# Substitutions in a minibinder against a DUF4817 domain-containing protein

The target was a DUF4817 domain-containing protein from Rotaria sordida.

Target sequence: MSKSFRLSLREKTEIVKWYVIHQNAAEVARQFQNRFDRTPPTSKNILSLIRKYYFIHRETSINILSELINYAIVTTHYTLDTEDQLQSRRKLSKGTRIQIQFVCENHPSIIILIETLYLPDESSPIFEKIKKLCRTIFSNKHRIFAWGDVEQQLSKFYQYNLFNEDDI

Starting binder sequence: MKEIFRESFEEVRKVKNKDLQFQFLELVKDIVEEERENISEDDEDFEEIEEAYEEFMEIYEEYLEYLKKEN

Predicted structure:
Amino acid sequence: MSKSFRLSLREKTEIVKWYVIHQNAAEVARQFQNRFDRTPPTSKNILSLIRKYYFIHRETSINILSELINYAIVTTHYTLDTEDQLQSRRKLSKGTRIQIQFVCENHPSIIILIETLYLPDESSPIFEKIKKLCRTIFSNKHRIFAWGDVEQQLSKFYQYNLFNEDDI
Amino acid sequence: MKEIFRESFEEVRKVKNKDLQFQFLELVKDIVEEERENISEDDEDFEEIEEAYEEFMEIYEEYLEYLKKEN
């Protein structure tokens, strides 16, 4: 890569904006040239800024969940991060989001965001699919990397019934 | 950079697809965090990047909360 081709924060933000709107790297390049009047990045460089995020909650389609399960079946390496919310009166940590990156060596990474405050009813088909997705990911648990202890990170999410201590 | 972030999100909102709006927020967050992590305190742009980070995180928290509440 040439040292002379460097994208500013503003340029990167605009590239991401245009990609989200148009879903087309060639169109992003055209928008870039029009806006900044300089040689646009290649499609490869544009796509290197793009990660595919999937939001998992009560409105997520079963087709999307099935697609993610298929990705999980073939994925061996994951990274994990979690978010929580302190419950003020008891000062107990309540997990609010599980972020899981599917590490793909030959393709852009996929990131799922499980929004635990917005899960569907436990009896629903959507919930069963989310539960299966989690189970599939954790069956490859020897390849999950986290900032800290994976089991400790996930322990604040057992209350949501997507997985339990035995699955970790 | 605050105005650029706000204008960009307002354009993305016109798509009327919440998943795409979430995708925009998370992608820009990743970019800003990477810029912040990679910059040296001695770099001439350090203060600009720190300011952009603070400005973006304020917008990020505002819009993330809004999007989460609407399902």
């Amino acid at each position: 890569m040439s040292k002379s081709f460097r994208l500013s924060l503003r340029e990167k933000t605009e590239i991401v904006k245009w990609y989200v709107i148009h879903q087309n790297a060639a169109e992003v390049a055209r928008q870039f040239q029009n806006r900044f009047d300089r040689t646009p990045p290649t499609s490869k460089n544009i796509l290197s800024l793009i990660r595919k995020y999937y939001f998992i909650h009560r409105e997520t389609s079963i087709n999307i969940l099935s697609e993610l399960i298929n990705y999980a079946i073939v994925t061996t390496h994951y990274t994990l991060d979690t978010e929580d919310q302190l419950q003020s009166r008891r000062k107990l940590s309540k997990g609010t989001r599980i972020q899981i990156q599917f590490v793909c060596e030959n393709h852009p990474s996929i990131i799922i965001l499980i929004e635990t405050l917005y899960l569907p009813d436990e009896s629903s088909p959507i919930f069963e699919k989310i539960k299966k997705l989690c189970r599939t990911i954790f069956s490859n648990k020897h390849r999950i990397f986290a900032w800290g202890d994976v089991e400790q990170q996930l322990s604040k999410f057992y209350q949501y019934n997507l997985f339990n201590e035995d699955d970790i | 950079m605050k105005e650029i972030f706000r204008e960009s999100f307002e354009e993305v909102r016109k798509v009327k697809n919440k998943d795409l709006q979430f995708q925009f927020l998370e992608l820009v967050k990743d970019i800003v965090e990477e810029e912040r992590e990679n910059i040296s305190e001695d770099d001439e742009d350090f203060e600009e990047i720190e300011e952009a980070y603070e400005e973006f995180m304020e917008i990020y928290e505002e819009y993330l909360e809004y999007l989460k509440k609407e399902n």

All structures and changes in binding described here were predicted by computation, and none was measured in the laboratory.

1. The mutant Y60->K/K68->M ranked better than the starting design and became the parent, the design on which further substitutions were made. In binder helix 3, Y60 had only grazed target R97, whereas K60 formed a salt bridge with target E83, despite lying near the like charge of R97. Binder K68 had paired with target E115 and rested against Y118; the methionine packed against target L117 instead. The pose shifted, and binder I4 and F5 reached target L9. The new ion pair and the nonpolar contacts may all have helped, but neither substitution was tested alone.

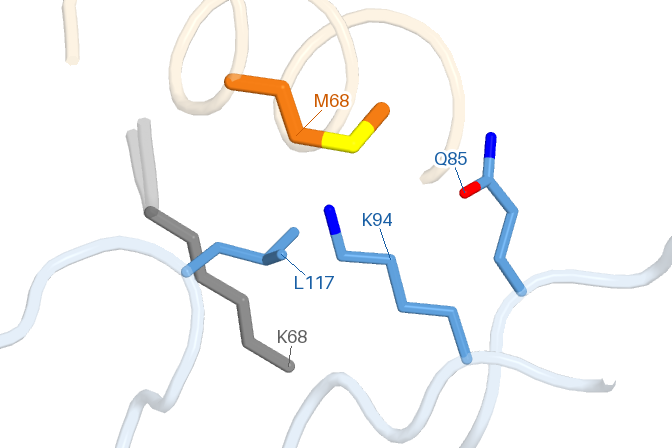
K68->M near target Q85, K94 and L117, with the old binder laid onto the new pose, the old side chain gray, the new one orange and target residues blue. These views use one predicted model apiece and draw its polar contacts as dashes; the description keeps to bonds found in a majority of the models.

2. Q23->M/L64->Y came out behind in the prediction, and the parent was kept. Q23, in binder helix 2, had packed against target V20 and F55 and hydrogen-bonded to the backbone of R51. Methionine, which lacks the amide, made only glancing contacts. In helix 3, Y64 hydrogen-bonded to target R97 and E115 but gave up the leucine's packing against T96 and L117. The new polar contacts apparently did not repay the losses.

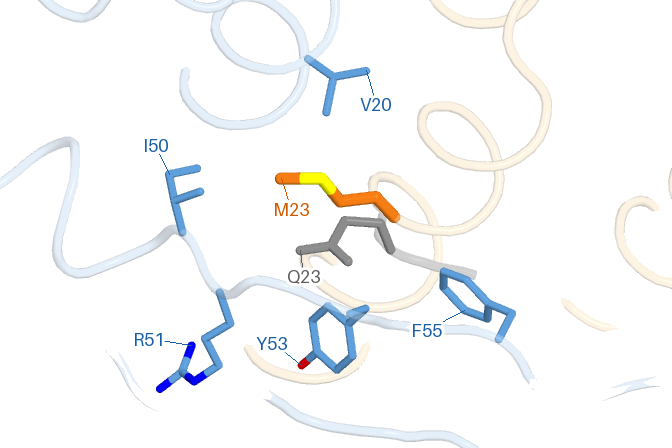
Q23->M with target V20, I50, R51, Y53 and F55.

3. F24->L was predicted to be strongly deleterious and was discarded. The phenylalanine, in binder helix 2, had lain across T13, V16 and K17 on one face of a target helix. The mutant could not be placed reliably on the target, so its contacts were unknown. Since leucine is also hydrophobic, the result suggested that this surface needed the size or flat shape of the ring.

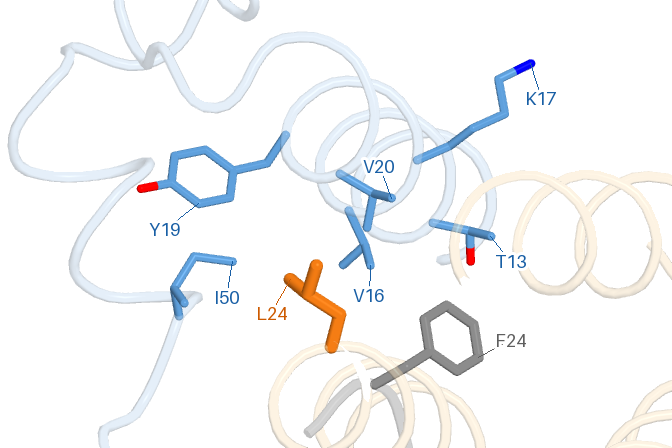
F24->L with target T13, V16, K17, Y19, V20 and I50.

4. The pair F5->I/K29->R ranked worse than the parent. F5, in binder helix 1, had covered target L9 and T13, while the smaller isoleucine scarcely reached T13. In helix 2, R29 lost the salt bridge that lysine had made with target E83, yet stayed near the positive charge of target R97. Either reduced packing or uncompensated repulsion could have accounted for the decline.

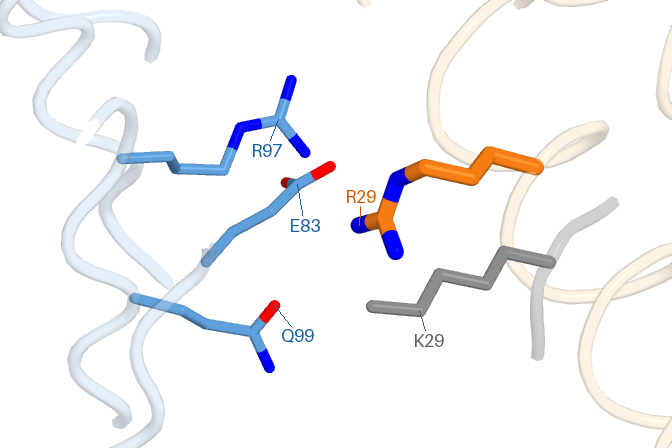
K29->R beside target E83, R97 and Q99.

5. E11->T/L27->I was predicted to destabilize the complex. In binder helix 1, threonine still touched target K17 but could not replace the glutamate's salt bridge to it. In helix 2, isoleucine kept the leucine's contacts with target V16 and I50 and exchanged R51 for Y53. Nearby, binder Q23 lost its hold on target V20 and the R51 backbone. The missing charge and the altered branching were both plausible causes.

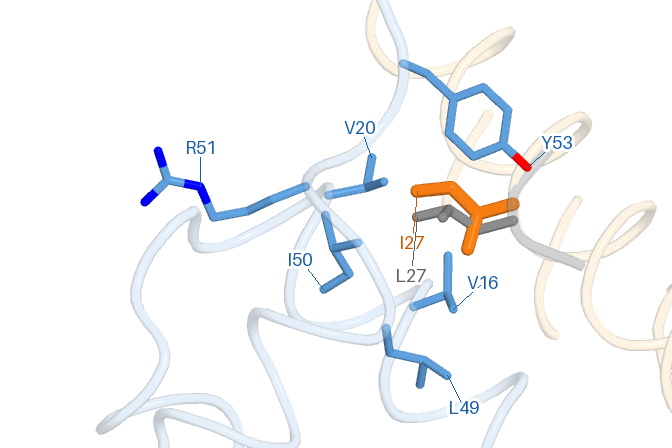
L27->I among target V16, V20, L49, I50, R51 and Y53.

6. E26->S came out ahead in the prediction and was carried forward, joining K60 and M68 in the new parent. The glutamate, in binder helix 2, had packed against target Y53 and L113 and formed a salt bridge with R97. Serine retained the Y53 contact and hydrogen-bonded to R97. Binder D19 also gained contact with target F55, although binder Q23 lost its bond to the target backbone. A small neutral group may have fitted this site more easily, or cost less to strip of water than a carboxylate.

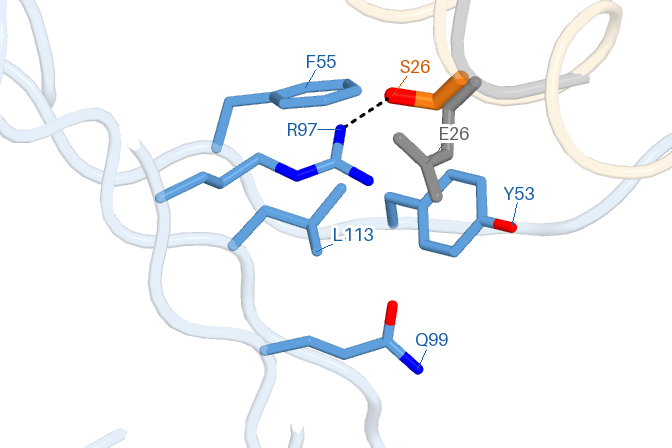
E26->S with target Y53, F55, R97, Q99 and L113.

7. With I4->Y, the binder ranked far worse than its new parent. The isoleucine, in the binder's N-terminal loop, had rested on target L9 and R10. Tyrosine lay against target R10, T13 and E14 and hydrogen-bonded to E14. However, the pose shifted, binder F5 left target L9 and T13, and binder S8 lost its own bond to E14. The larger ring seemed to have won its contacts at its neighbors' expense.

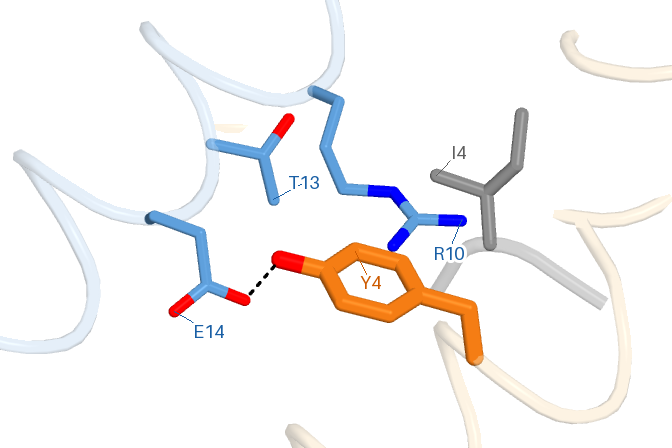
I4->Y near target R10, T13 and E14, with the old binder laid onto the new pose.

8. M1->Y was predicted to destabilize the complex greatly. The binder's first residue had made no lasting contact in the parent, and tyrosine there settled against target L9 and R10. In the shifted pose, binder F5, S8 and K18 lost their respective contacts with target L9, E14 and Y118. As at position 4, an added aromatic ring appeared to disturb an existing arrangement.

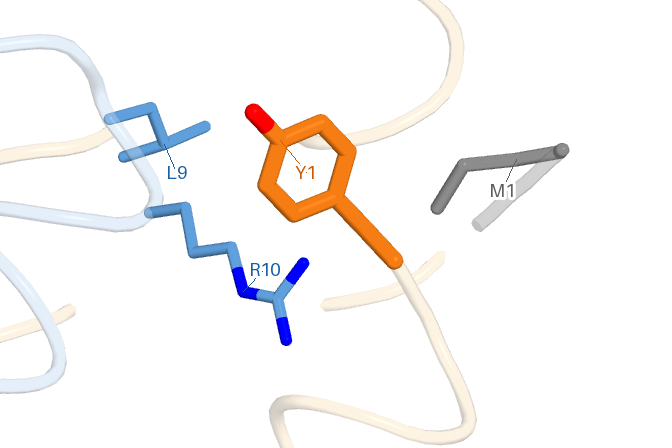
M1->Y beside target L9 and R10, with the old binder laid onto the new pose.

9. The substitution E65->Q, in binder helix 3, ranked worse. Glutamate had only brushed target Q85, and glutamine made no persistent contact. Binder L64, next to it, lost its packing against target T96, but the contacts otherwise offered little explanation.

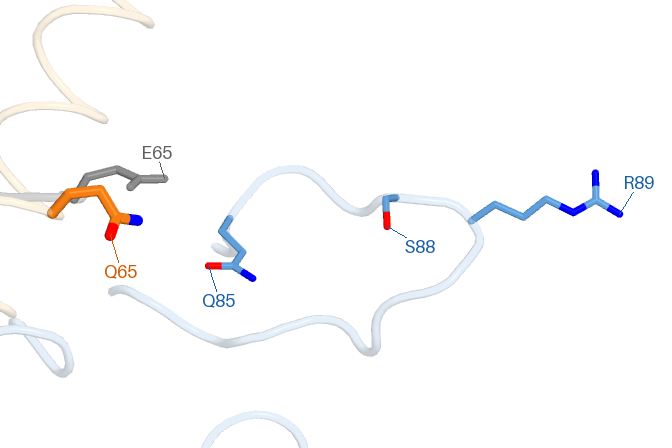
E65->Q with target Q85, S88 and R89.

10. S26->E/I31->L, both in binder helix 2, came out far behind in the prediction. The restored glutamate regained its salt bridge with target R97 and packed against Y53, F55 and L113. Binder I31 had touched target K12 and L49, whereas leucine reached only K12. Binder D19 also lost a hydrogen bond to target H57. Undoing the favorable serine probably explained part of the decline, and its size suggested a further cost from the leucine.

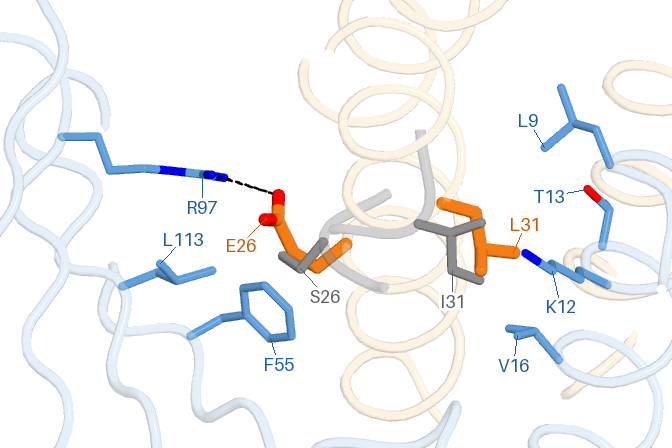
S26->E/I31->L with target L9, K12, T13, V16, F55, R97 and L113.

11. L64->T was predicted to be highly deleterious. Leucine had packed from binder helix 3 against target T96 and L117, while the shorter, more polar threonine merely skimmed target R97, E115 and Y118. The pose shifted, with losses as far away as binder F5 and S8. Together with the tyrosine in mutant 2, which also abandoned T96 and L117, this pointed to a preference for an aliphatic side chain of leucine's reach.

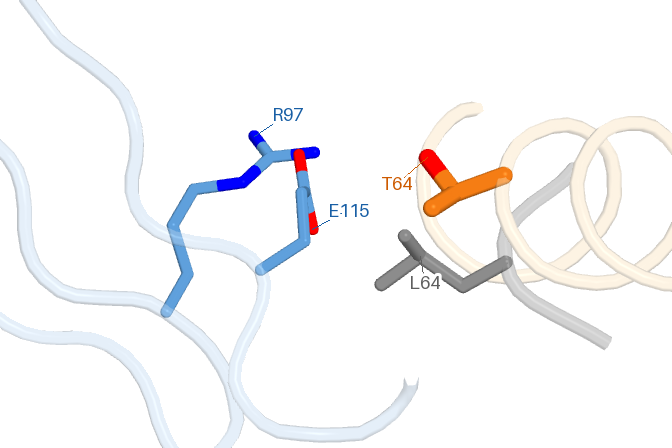
L64->T near target R97 and E115, with the old binder laid onto the new pose.

12. The mutant L27->Q/K60->V ranked far worse. In binder helix 2, glutamine kept the leucine's contacts with target V16, I50 and R51 and added a hydrogen bond to the R51 backbone, but lost Y53. In helix 3, valine touched target F55 and gave up the lysine's salt bridge with E83. Placing an amide among nonpolar groups may have been costly, as may breaking the ion pair; the two effects could not be separated.

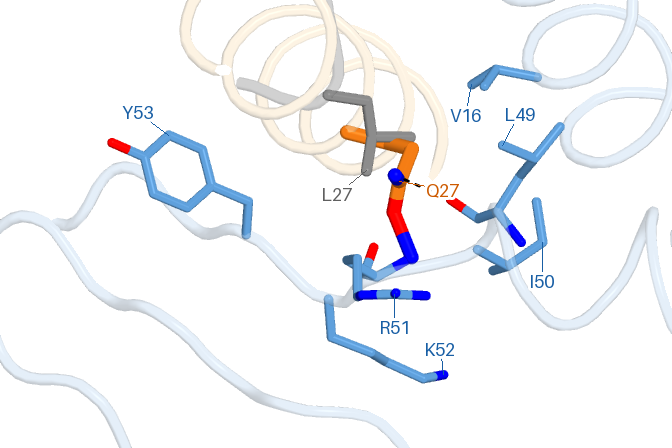
L27->Q among target V16, L49, I50, R51, K52 and Y53.

13. E3->S/E70->S fell far behind the parent in the prediction. E3, in the binder's N-terminal loop, had made a backbone hydrogen bond with target R10, and E70, at the end of helix 3, had lightly touched target R58 and Y118. Neither serine held a steady contact, and binder S8, K18 and D19 lost interactions too. The decline was large for such peripheral residues. Both glutamates had lain near arginines, so weaker electrostatic attraction may have contributed.

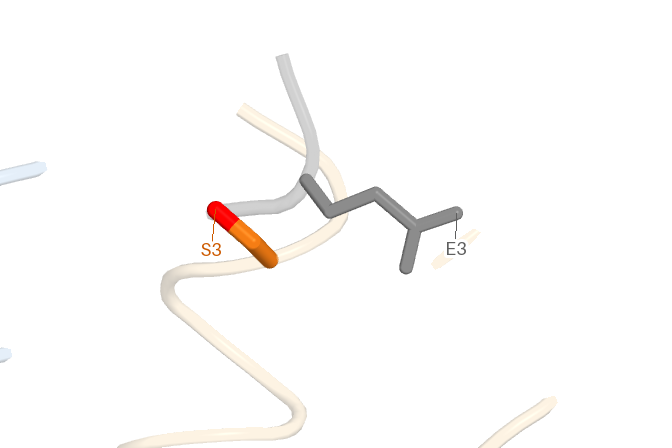
E3->S, with no target residue close enough to be drawn.

14. For E11->I/N71->Q, the prediction was a large destabilization of the complex. Isoleucine in binder helix 1 met target I21 in place of the glutamate's packing and salt bridge with K17. At the binder's C terminus, glutamine lost the asparagine's marginal contact with target R58. The pose shifted, and binder V12 also left target K17. Like mutant 5, this suggested a role for the charge at position 11, though neither mutant isolated it.

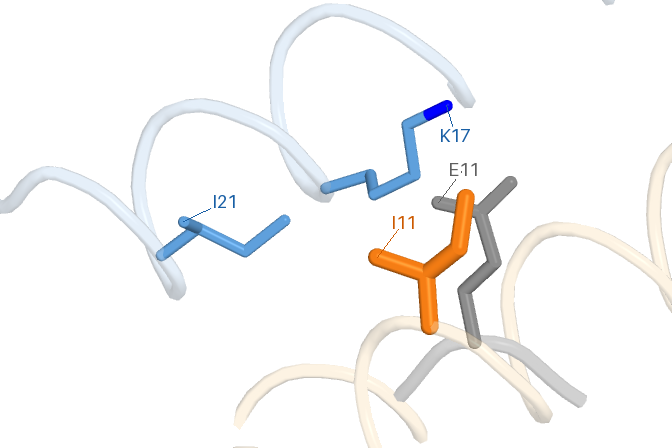
E11->I beside target K17 and I21, with the old binder laid onto the new pose.

15. L27->G/V28->A, in binder helix 2, ranked far worse. L27 had been surrounded by target V16, I50, R51 and Y53, of which glycine retained only a faint touch on V16. Alanine lost the valine's slight contacts with target T13 and V16, and the pose shifted. Removal of the leucine was the likelier cause, given its extensive packing, and glycine may also have weakened the helix.

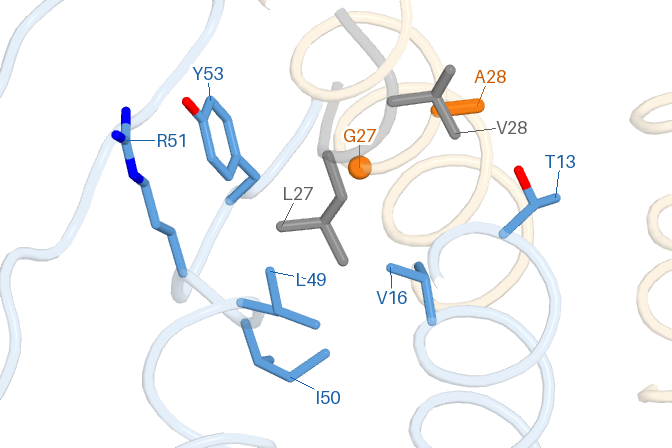
L27->G/V28->A near target T13, V16, L49, I50, R51 and Y53, with the old binder laid onto the new pose.

16. I31->W/E35->Y was predicted to be strongly deleterious, and the parent was retained. In binder helix 2, tryptophan kept the isoleucine's contacts with target K12 and L49 and added V16. Tyrosine traded the glutamate's salt bridge with target K12 for packing against L9 and a hydrogen bond to the L7 backbone. Elsewhere, binder L20 and Q23 left target V20, and binder L64 left target T96. The added bulk may have kept the rest of the interface from seating, and the lost ion pair may have compounded this.

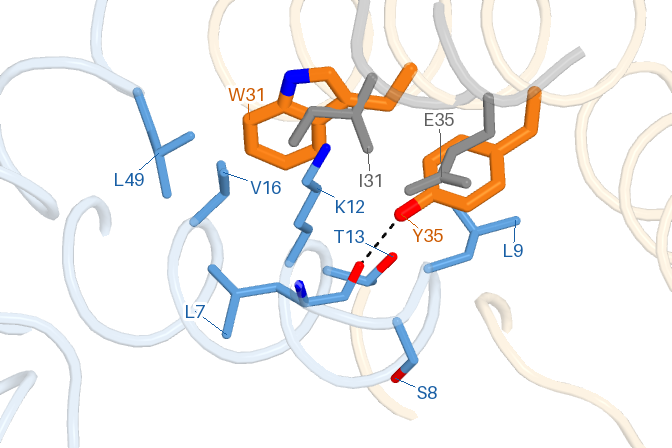
I31->W/E35->Y with target L7, S8, L9, K12, T13, V16 and L49.

The best design overall was mutant 6, which carried E26->S/Y60->K/K68->M. It ranked far better than the starting design, and its interface was predicted with confidence.

Final binder sequence: MKEIFRESFEEVRKVKNKDLQFQFLSLVKDIVEEERENISEDDEDFEEIEEAYEEFMEIKEEYLEYLMKEN

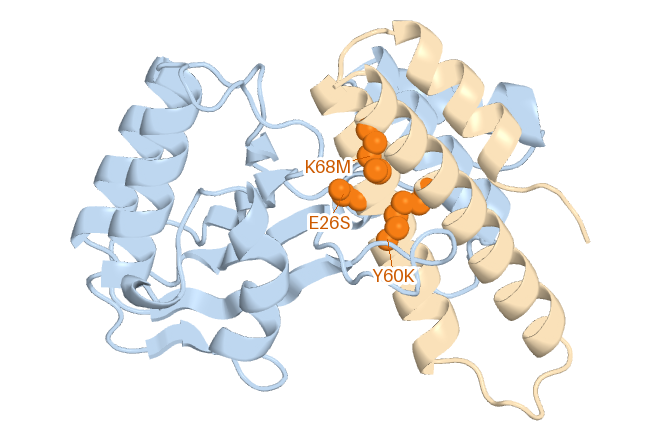
The whole final complex, with the target pale blue, the binder pale orange and the side chains that differ from the start as orange spheres.

The predictions favored a binder with a closely fitted nonpolar face on helix 2. This meant an aromatic ring at position 24 against target T13, V16 and K17, leucine at 27 against target V16, I50, R51 and Y53, and isoleucine at 31 against target K12 and L49. On the flanks, binder I4 and F5 covered target L9, while binder L64 and M68 met target L117. Among polar residues, the favored design had a small hydrogen-bonding serine at 26 beside target R97, glutamine at 23, glutamates at 11 and 35 opposite target K17 and K12, and lysines at 29 and 60 opposite target E83. Of these preferences, those at binder positions 4, 24, 26 and 64 rested on single substitutions, and the others were inferred from pairs.

The predictions disfavored shrinking the nonpolar anchors, placing tyrosine at binder position 1 or 4, and adding aromatic bulk at 31 and 35 together. Mutants that removed glutamates other than E26 also ranked worse, even where those residues hardly met the target. A new hydrogen bond or a larger side chain was generally not favored when it came at the price of packing already in place.